# Substitutions in a minibinder against a Burkholderiales porin domain-containing protein

The target is a porin domain-containing protein from Burkholderiales.

Target sequence: MNLRNSTLTAACCAATCLWAAPARANLQIYGALDSFLQYARIGSQTSVGLMSGGASTSRFGFIGSEDLGGGLRASFRLESGFDLMSGRPQSATSLYNREANVALGSERWGTIKLGKQYPAIVPEAADPFYLVGQLSPFASTAIVGSDLGRGAASLPGRIENAISYKTPTYGGLDVTVLYAFRNAAGASPIASNAGAVANFARGPLMLSGAYNAIWAATSSTPGGAPDGPRTDSVMASASYAFGPTLASFAYTLMRPTAPGTLVAQVYSVGAIWQRGPYALRADIAYRTIAGQASHALGALLGYDYQFSKLTGVYVRVGGFRNTGQSALSFGSAPLTAPGMSSTVFALGLRQKF

Starting binder sequence: SREELIEEFERKLQKLVNILRNYDLSFRGRIYVDFQANYFFSELKEIDKRSDEEIEELVEDISSNLFWLVFEFGDEIFFADELLE

Backbone model:
Amino acid sequence: MNLRNSTLTAACCAATCLWAAPARANLQIYGALDSFLQYARIGSQTSVGLMSGGASTSRFGFIGSEDLGGGLRASFRLESGFDLMSGRPQSATSLYNREANVALGSERWGTIKLGKQYPAIVPEAADPFYLVGQLSPFASTAIVGSDLGRGAASLPGRIENAISYKTPTYGGLDVTVLYAFRNAAGASPIASNAGAVANFARGPLMLSGAYNAIWAATSSTPGGAPDGPRTDSVMASASYAFGPTLASFAYTLMRPTAPGTLVAQVYSVGAIWQRGPYALRADIAYRTIAGQASHALGALLGYDYQFSKLTGVYVRVGGFRNTGQSALSFGSAPLTAPGMSSTVFALGLRQKF
Amino acid sequence: SREELIEEFERKLQKLVNILRNYDLSFRGRIYVDFQANYFFSELKEIDKRSDEEIEELVEDISSNLFWLVFEFGDEIFFADELLE
């Protein structure tokens, strides 16, 4: 074979494959670039900084789908988070730290998904700030279990080694169940997470209820019990639409099962108003720990303006107040001691592709 | 005209319904789309009771919801920007 002809043939095949890949109706590349300038008071100190991910995590990803015929569809998602300010990945050890999964499903029997995925929790839309850890009162309170004693676990934002099944929607109701493996020889327990969420929508009303069992790591937990003690998490939300406004209420319970651990509850109320290129957001979240005078109160107001379907700016103003041993705050303004307060003002730019 | 406004509202509502039928949305997006569709269907059912000004507001409301859906959840919808056309 002539080497030049082979090289040209290979180049043509590569070019055709590359052109064919973008022309696949089954593949999409996407991302979000989000940066914000923040002024914060943390106790008596101030900070000013430029940060990533105030309204949405800076990320990129790939989605793909294939119609297998007969109503059956295969799909995948790979999503990586990064810090826009440094270009560093969010995770040093996991490239696709946000999602890495394949799925098979149909309208008739539902969808099975395998891989790294979201836990079975209330929908992000039940939080006016969409569970963004940098700036959401609900996200900074609802999933926290690490301050509830030895052997308590927080609800992770992503579950590895998971299988889930989502039912079709019948009469406005769907249910998702999830089970996840430690994937370790001799693991006890074998599971790392198990959960279910039910969602119901009818007219202007949306209701959700979720349960998650979370098993802490064995012997590697600092001061923790061996053999992965369980933490139970319950979430419920109700949302109601009227005109351009969606009002939401959420409740969570975090109950570790290890001896001597504490129970936390969170109450959240908020709303989103959206019209044209404008959005206003508000949320208040209140966390209590049973049998203690340890409370956290977080609140945030938001204003968003979209220049286009891809590019917008936002403002966030809010803070956290803590009593007792509580030390909760926005991810963008972490506290250094119990009982401290934080106040934040953020101005951000978000661009999607 | 009133009829043109109702037709525009119906056209945009059909786009929202098409998202539910044609795309495998993640948990983030499906409940939001299902909820919005149910809300706007209930408004369509009562459309004869609405003034021309109220119908114009409904068209603006559903247009805004499609716009924000594409911006917030468009990474869950293949070629979502085509839904705004």

All structures here are computed, so every effect on binding is a prediction rather than a measurement.

## D75T

What does threonine do in place of D75, in the binder's third helix?

Result: The design is expected to be a weaker binder than the start, which remains the incumbent. D75 lies against target Y30, forms a salt bridge with R59 and makes a backbone hydrogen bond to R77. The variant cannot be placed reliably, perhaps because threonine offers no charge to this arginine-bearing patch.

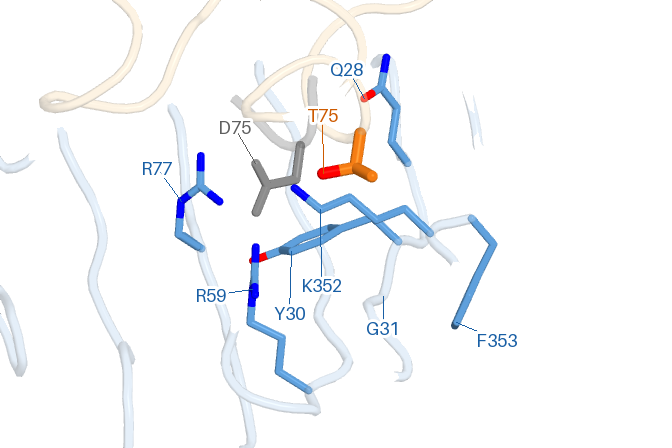
D75T near target Y30, R59 and R77, with the old side chain in gray, the new one in orange and target residues in blue. Dashes in these pictures mark polar contacts in a single prediction; the text follows the consensus of the predictions, so the two can differ.

## E72D

Can aspartate stand in for glutamate one turn earlier?

Result: Binding is predicted to be weaker, and E72 stays. The glutamate touches target Y130 and forms salt bridges with R281 and R350. Aspartate keeps the charge but yields no dependable model of the complex, suggesting that reach matters too.

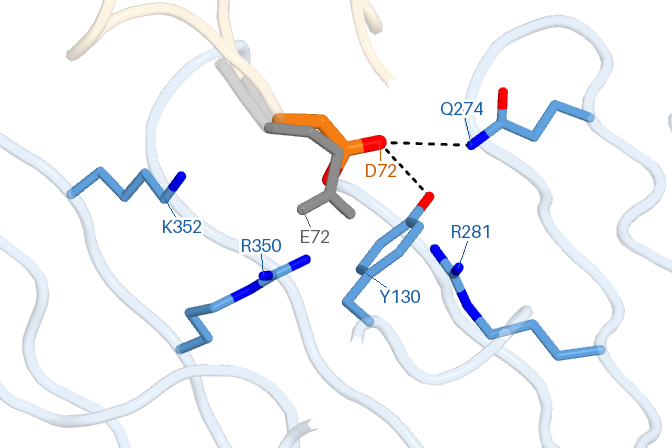
E72D with target Y130, R281 and R350.

## R30K

What about exchanging one positive residue for another in helix 2?

Result: Predicted binding is about the same, and the incumbent stands. R30 only grazes target K166 and T169, and lysine just brushes T169, so little seems to be at stake.

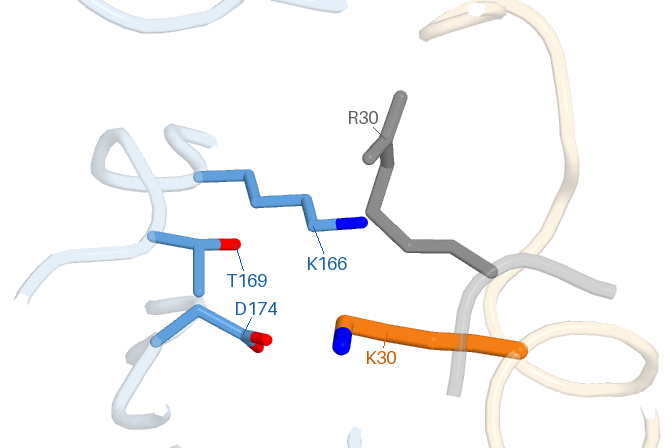
R30K beside target K166, T169 and D174.

## R21M

How does methionine fare at position 21 in helix 1?

Result: The design is expected to bind about as well and is not kept. Arginine hardly reaches target E107, and methionine makes no consistent contact. This position appears peripheral.

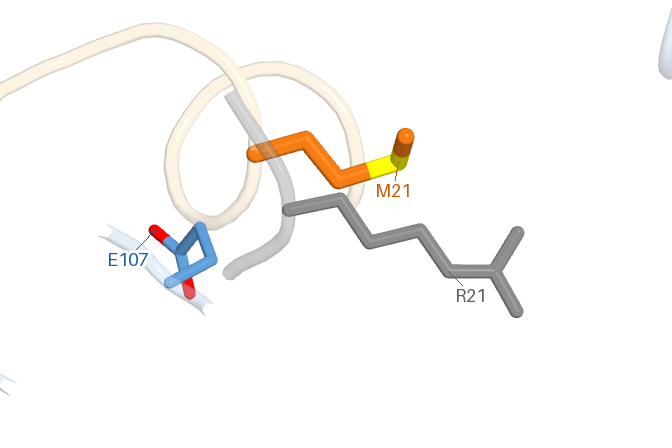
R21M and target E107.

## R28K and W68P

What happens with lysine at 28 in helix 2 and proline at 68 in helix 3?

Result: This is a far poorer predicted binder, and both are dropped. R28 forms a salt bridge with target E124, while W68 rests against Q274, A279, D304 and Q306 and hydrogen-bonds to the G276 backbone. The variant's placement is uncertain. Proline removes a large ring and tends to break helices, making it the likelier cause, though neither substitution is tested alone.

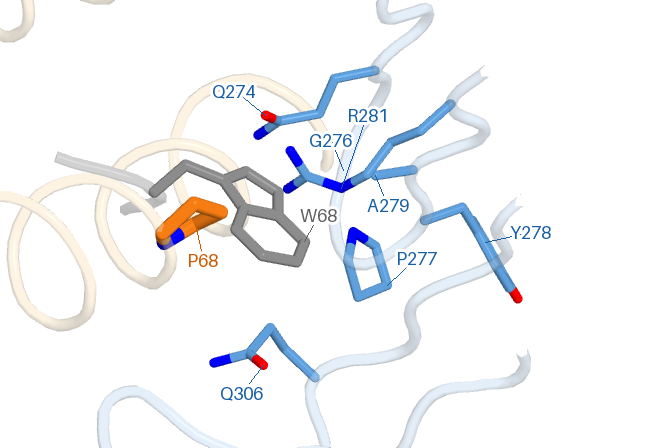
W68P among target Q274, G276, A279 and Q306.

## F27L and G74E

How do leucine at 27 in helix 2 and glutamate at 74 in helix 3 work together?

Result: The pair is predicted to bind much more weakly and is discarded. F27 sits against target P123 and N199, and G74 skims Q28. No trustworthy arrangement emerges for the variant. Glutamate may crowd a spot that suits glycine, but its effect cannot be separated from leucine's.

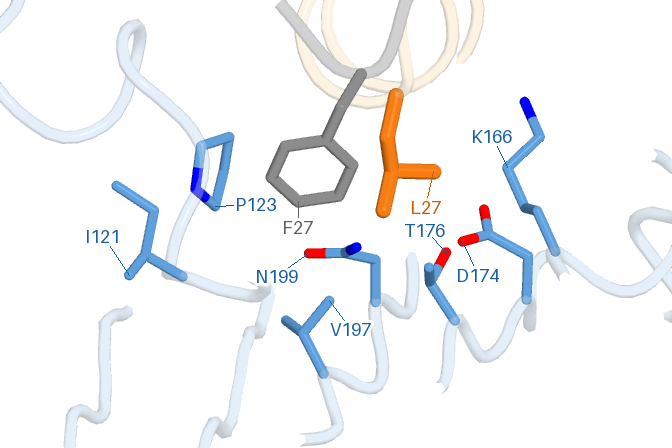
F27L near target P123 and N199, with the variant laid onto the earlier design's pose.

## E72V

Does valine suit position 72?

Result: Expect a much weaker binder, so E72 remains. Valine cannot form the salt bridges to target R281 and R350, and the complex is not modeled with confidence. Together with E72D, this suggests the site needs both length and negative charge.

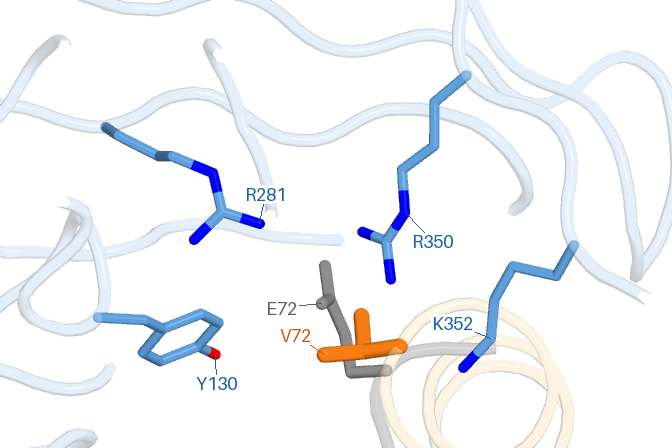
E72V with target Y130, R281 and R350.

## F73V and F79L

What if binder F73, in helix 3, and F79, in the following loop, become smaller aliphatic residues?

Result: The design is a poorer predicted binder and is set aside. F73 touches target Y130, and F79 makes a backbone hydrogen bond to Q28. Neither replacement holds a lasting contact, and either loss could contribute.

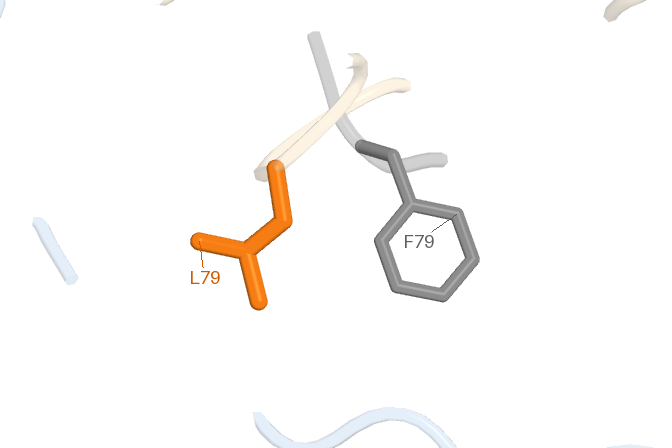
F79L, with the old binder laid onto the new pose and no target residue close enough to draw.

## F27K

What does lysine alone do at position 27?

Result: Predicted binding changes little, and F27 is retained. Lysine trades the ring's packing against target P123 and N199 for hydrogen bonds to the backbone of A120 and V122. The new polar contacts may offset the lost packing.

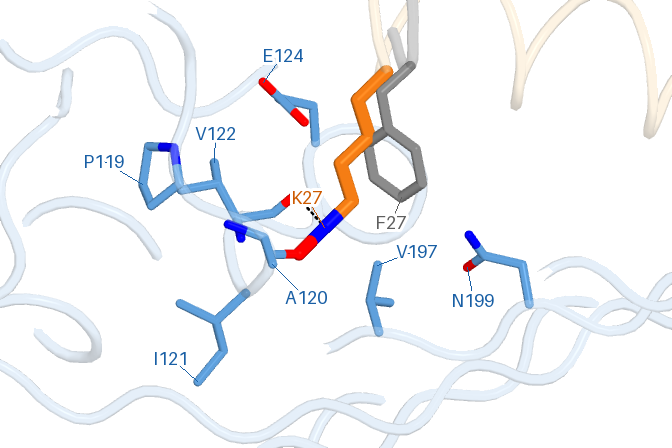
F27K near target A120, V122 and N199.

## F35W

How does a larger aromatic ring fare at position 35 in helix 2?

Result: The design is predicted to bind more tightly and becomes the incumbent. Phenylalanine lies against target P204, L205, M206, Y240, A241 and L246. Tryptophan keeps A241 and L246 but shifts toward P244, T245, I272 and Q274, and hydrogen-bonds to the backbone of G243 and T245. A broad ring with an NH donor plausibly suits this mix of nonpolar side chains and accessible backbone.

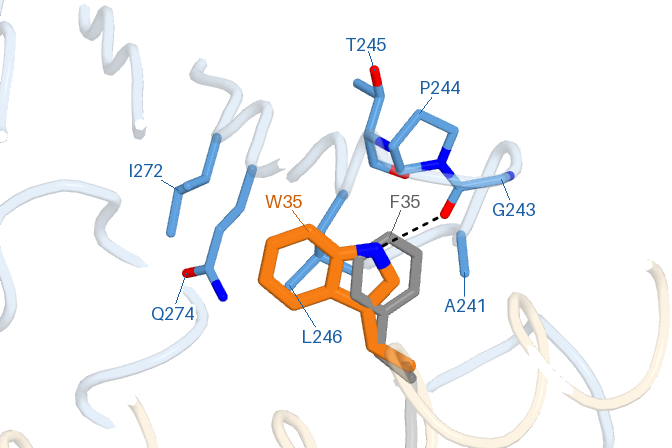
F35W among target A241, G243, T245, L246 and I272, with the old binder laid onto the new pose.

## R28A

With W35 in place, what does trimming binder R28 to alanine do?

Result: This is a better predicted binder, and A28 is carried forward. In the incumbent, R28 touches target E124, A125 and Y130 but no longer forms its original salt bridge. Alanine keeps E124 and A125, while binder F27 gains contact with target M206 and binder E72 with target Y130. Removing an unpaired, bulky charge may let these neighbors settle.

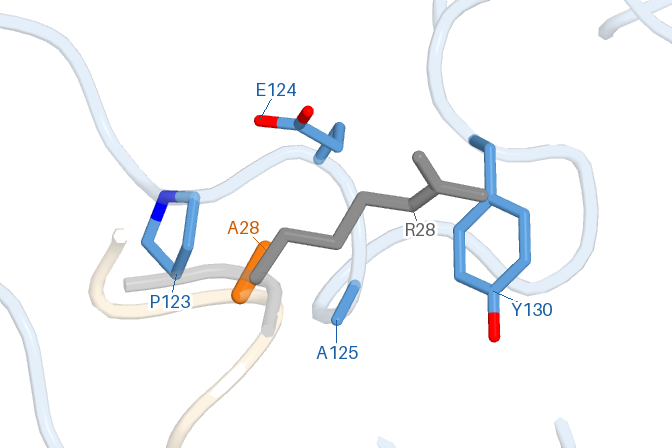
R28A beside target E124, A125 and Y130.

## D61K

What follows from reversing the charge at position 61 in helix 3?

Result: The design is expected to be a far weaker binder, so D61 stays. Aspartate forms a salt bridge with target R275 and a hydrogen bond to the G276 backbone. Lysine loses both and puts a positive charge beside the arginine, probably adding repulsion.

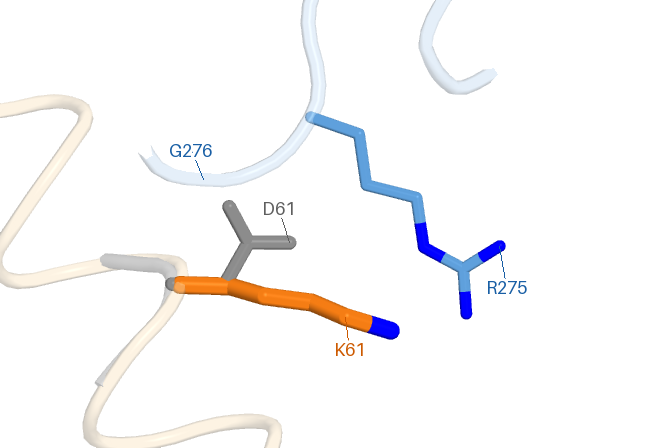
D61K with target R275 and G276.

## F71I and D75N

How do isoleucine at 71 and asparagine at 75, both in helix 3, compare?

Result: Together they are predicted to bind more weakly, and neither is kept. Isoleucine preserves most of F71's packing, including target L310 and R350, but loses T311 and the backbone hydrogen bond to K352. Asparagine gains a hydrogen bond to K352 but gives up the salt bridge D75 now makes with R77. Lost charge would fit D75T as well, although F71I may share the cost.

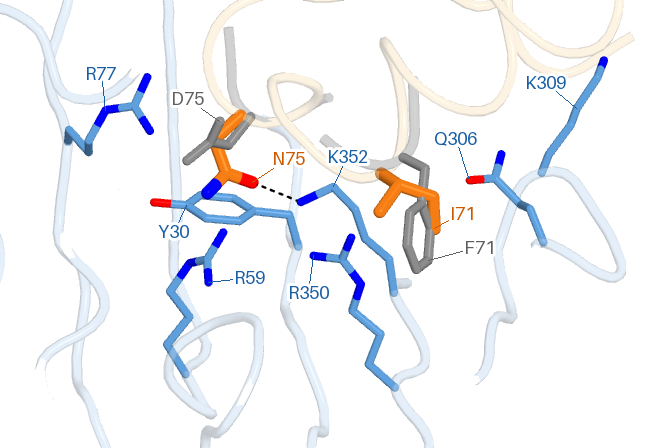
F71I and D75N near target Y30, R77, R350 and K352.

## Q36H and N65T

What about histidine at 36 in helix 2 with threonine at 65 in helix 3?

Result: The design is expected to be a stronger binder and takes over as the incumbent. Both original residues only skirt target Q274. Histidine now rests against it, while threonine stays marginal. Binder W35 also gains a hydrogen bond to the target P244 backbone, and binder N38 contacts target P204. Closer packing around helix 2 may explain the gain, but neither substitution can be credited alone.

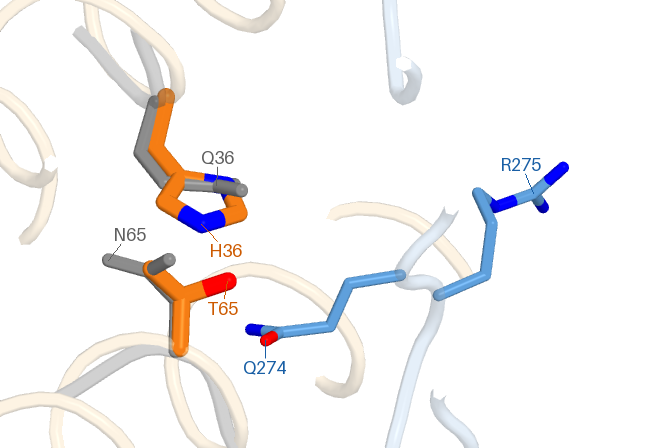
Q36H and N65T beside target Q274 and R275.

## D34H

Does histidine at position 34 in helix 2 change the picture?

Result: Predicted binding is essentially level, and the incumbent stays. D34 makes glancing contact with target A201, G203 and M206. Histidine settles against A201, apparently too small a difference to matter.

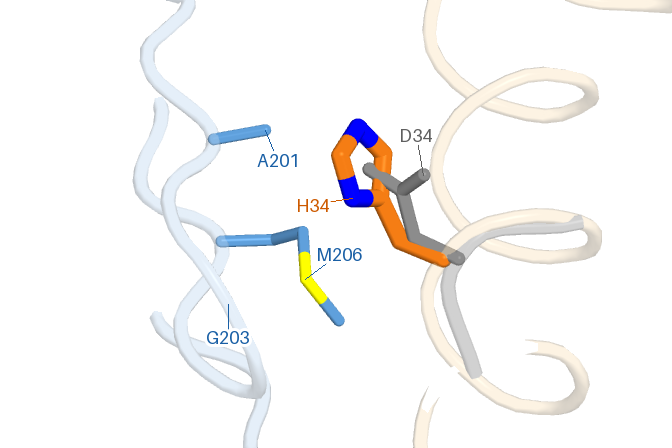
D34H with target A201, G203 and M206.

## D61L

How does an uncharged leucine do at position 61?

Result: It makes a much poorer predicted binder and is rejected. Leucine still touches target R275 but loses the salt bridge and the hydrogen bond to G276. Binder E57 pairs with R275 instead, without making up the loss. Since lysine is also costly, aspartate's own polar contacts appear important.

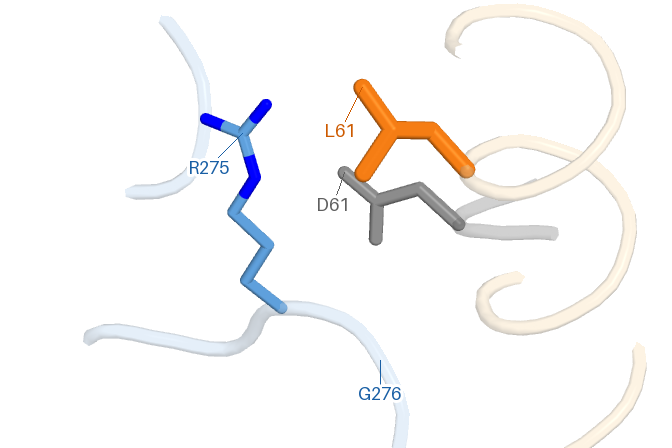
D61L with target R275 and G276.

## F27I and S64A

What do isoleucine at 27 in helix 2 and alanine at 64 in helix 3 bring?

Result: The design is predicted to bind far more weakly, leaving the incumbent in place. Isoleucine keeps target P123 and N199 but loses F27's contacts with F200, A201 and M206. Alanine touches G276 as serine does. Reduced packing at 27 is a plausible cause, but the pair is not separated, and lysine is tolerated there in the starting design.

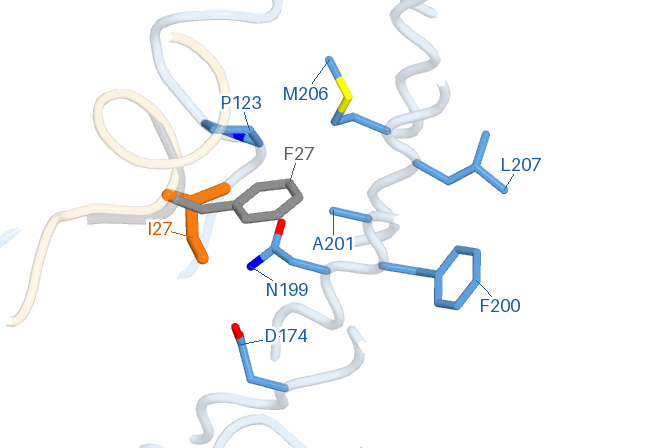
F27I among target P123, N199, F200, A201 and M206.

## The final design

The best design carries R28A, F35W, Q36H and N65T. It is predicted to bind far more tightly than the start, with a confidently modeled interface.

Final binder sequence: SREELIEEFERKLQKLVNILRNYDLSFAGRIYVDWHANYFFSELKEIDKRSDEEIEELVEDISSTLFWLVFEFGDEIFFADELLE

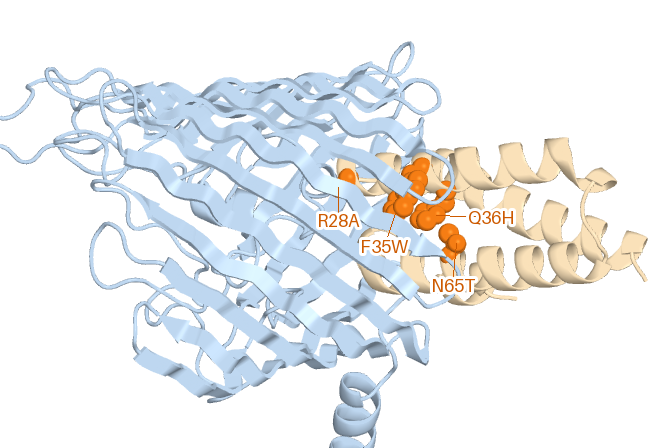
The final complex, with the target in pale blue, the binder in pale orange and the side chains that differ from the start as orange spheres.

## What this target wants

On binder helix 2, the predictions favor tryptophan at 35, against target A241, L246 and I272 and the G243–T245 backbone. With W35 present, they prefer a small alanine at 28, beside target E124 and A125. Phenylalanine at 27 covers target P123 and M206, though lysine is a neutral alternative in the starting design. H36 and T65 are favored as a pair.

On helix 3, they favor acidic residues facing the target's arginines: D61 for R275, the longer E72 for R281 and R350, and D75 for R77. Binder W68 and F71 supply broad aromatic packing around target Q306, although both are changed only alongside other substitutions.

The predictions argue against removing those negative charges, shortening E72, putting proline in helix 3 or shrinking the interface aromatics, with the last two lessons resting on paired substitutions. The changes tried at binder positions 21, 30 and 34 make little predicted difference.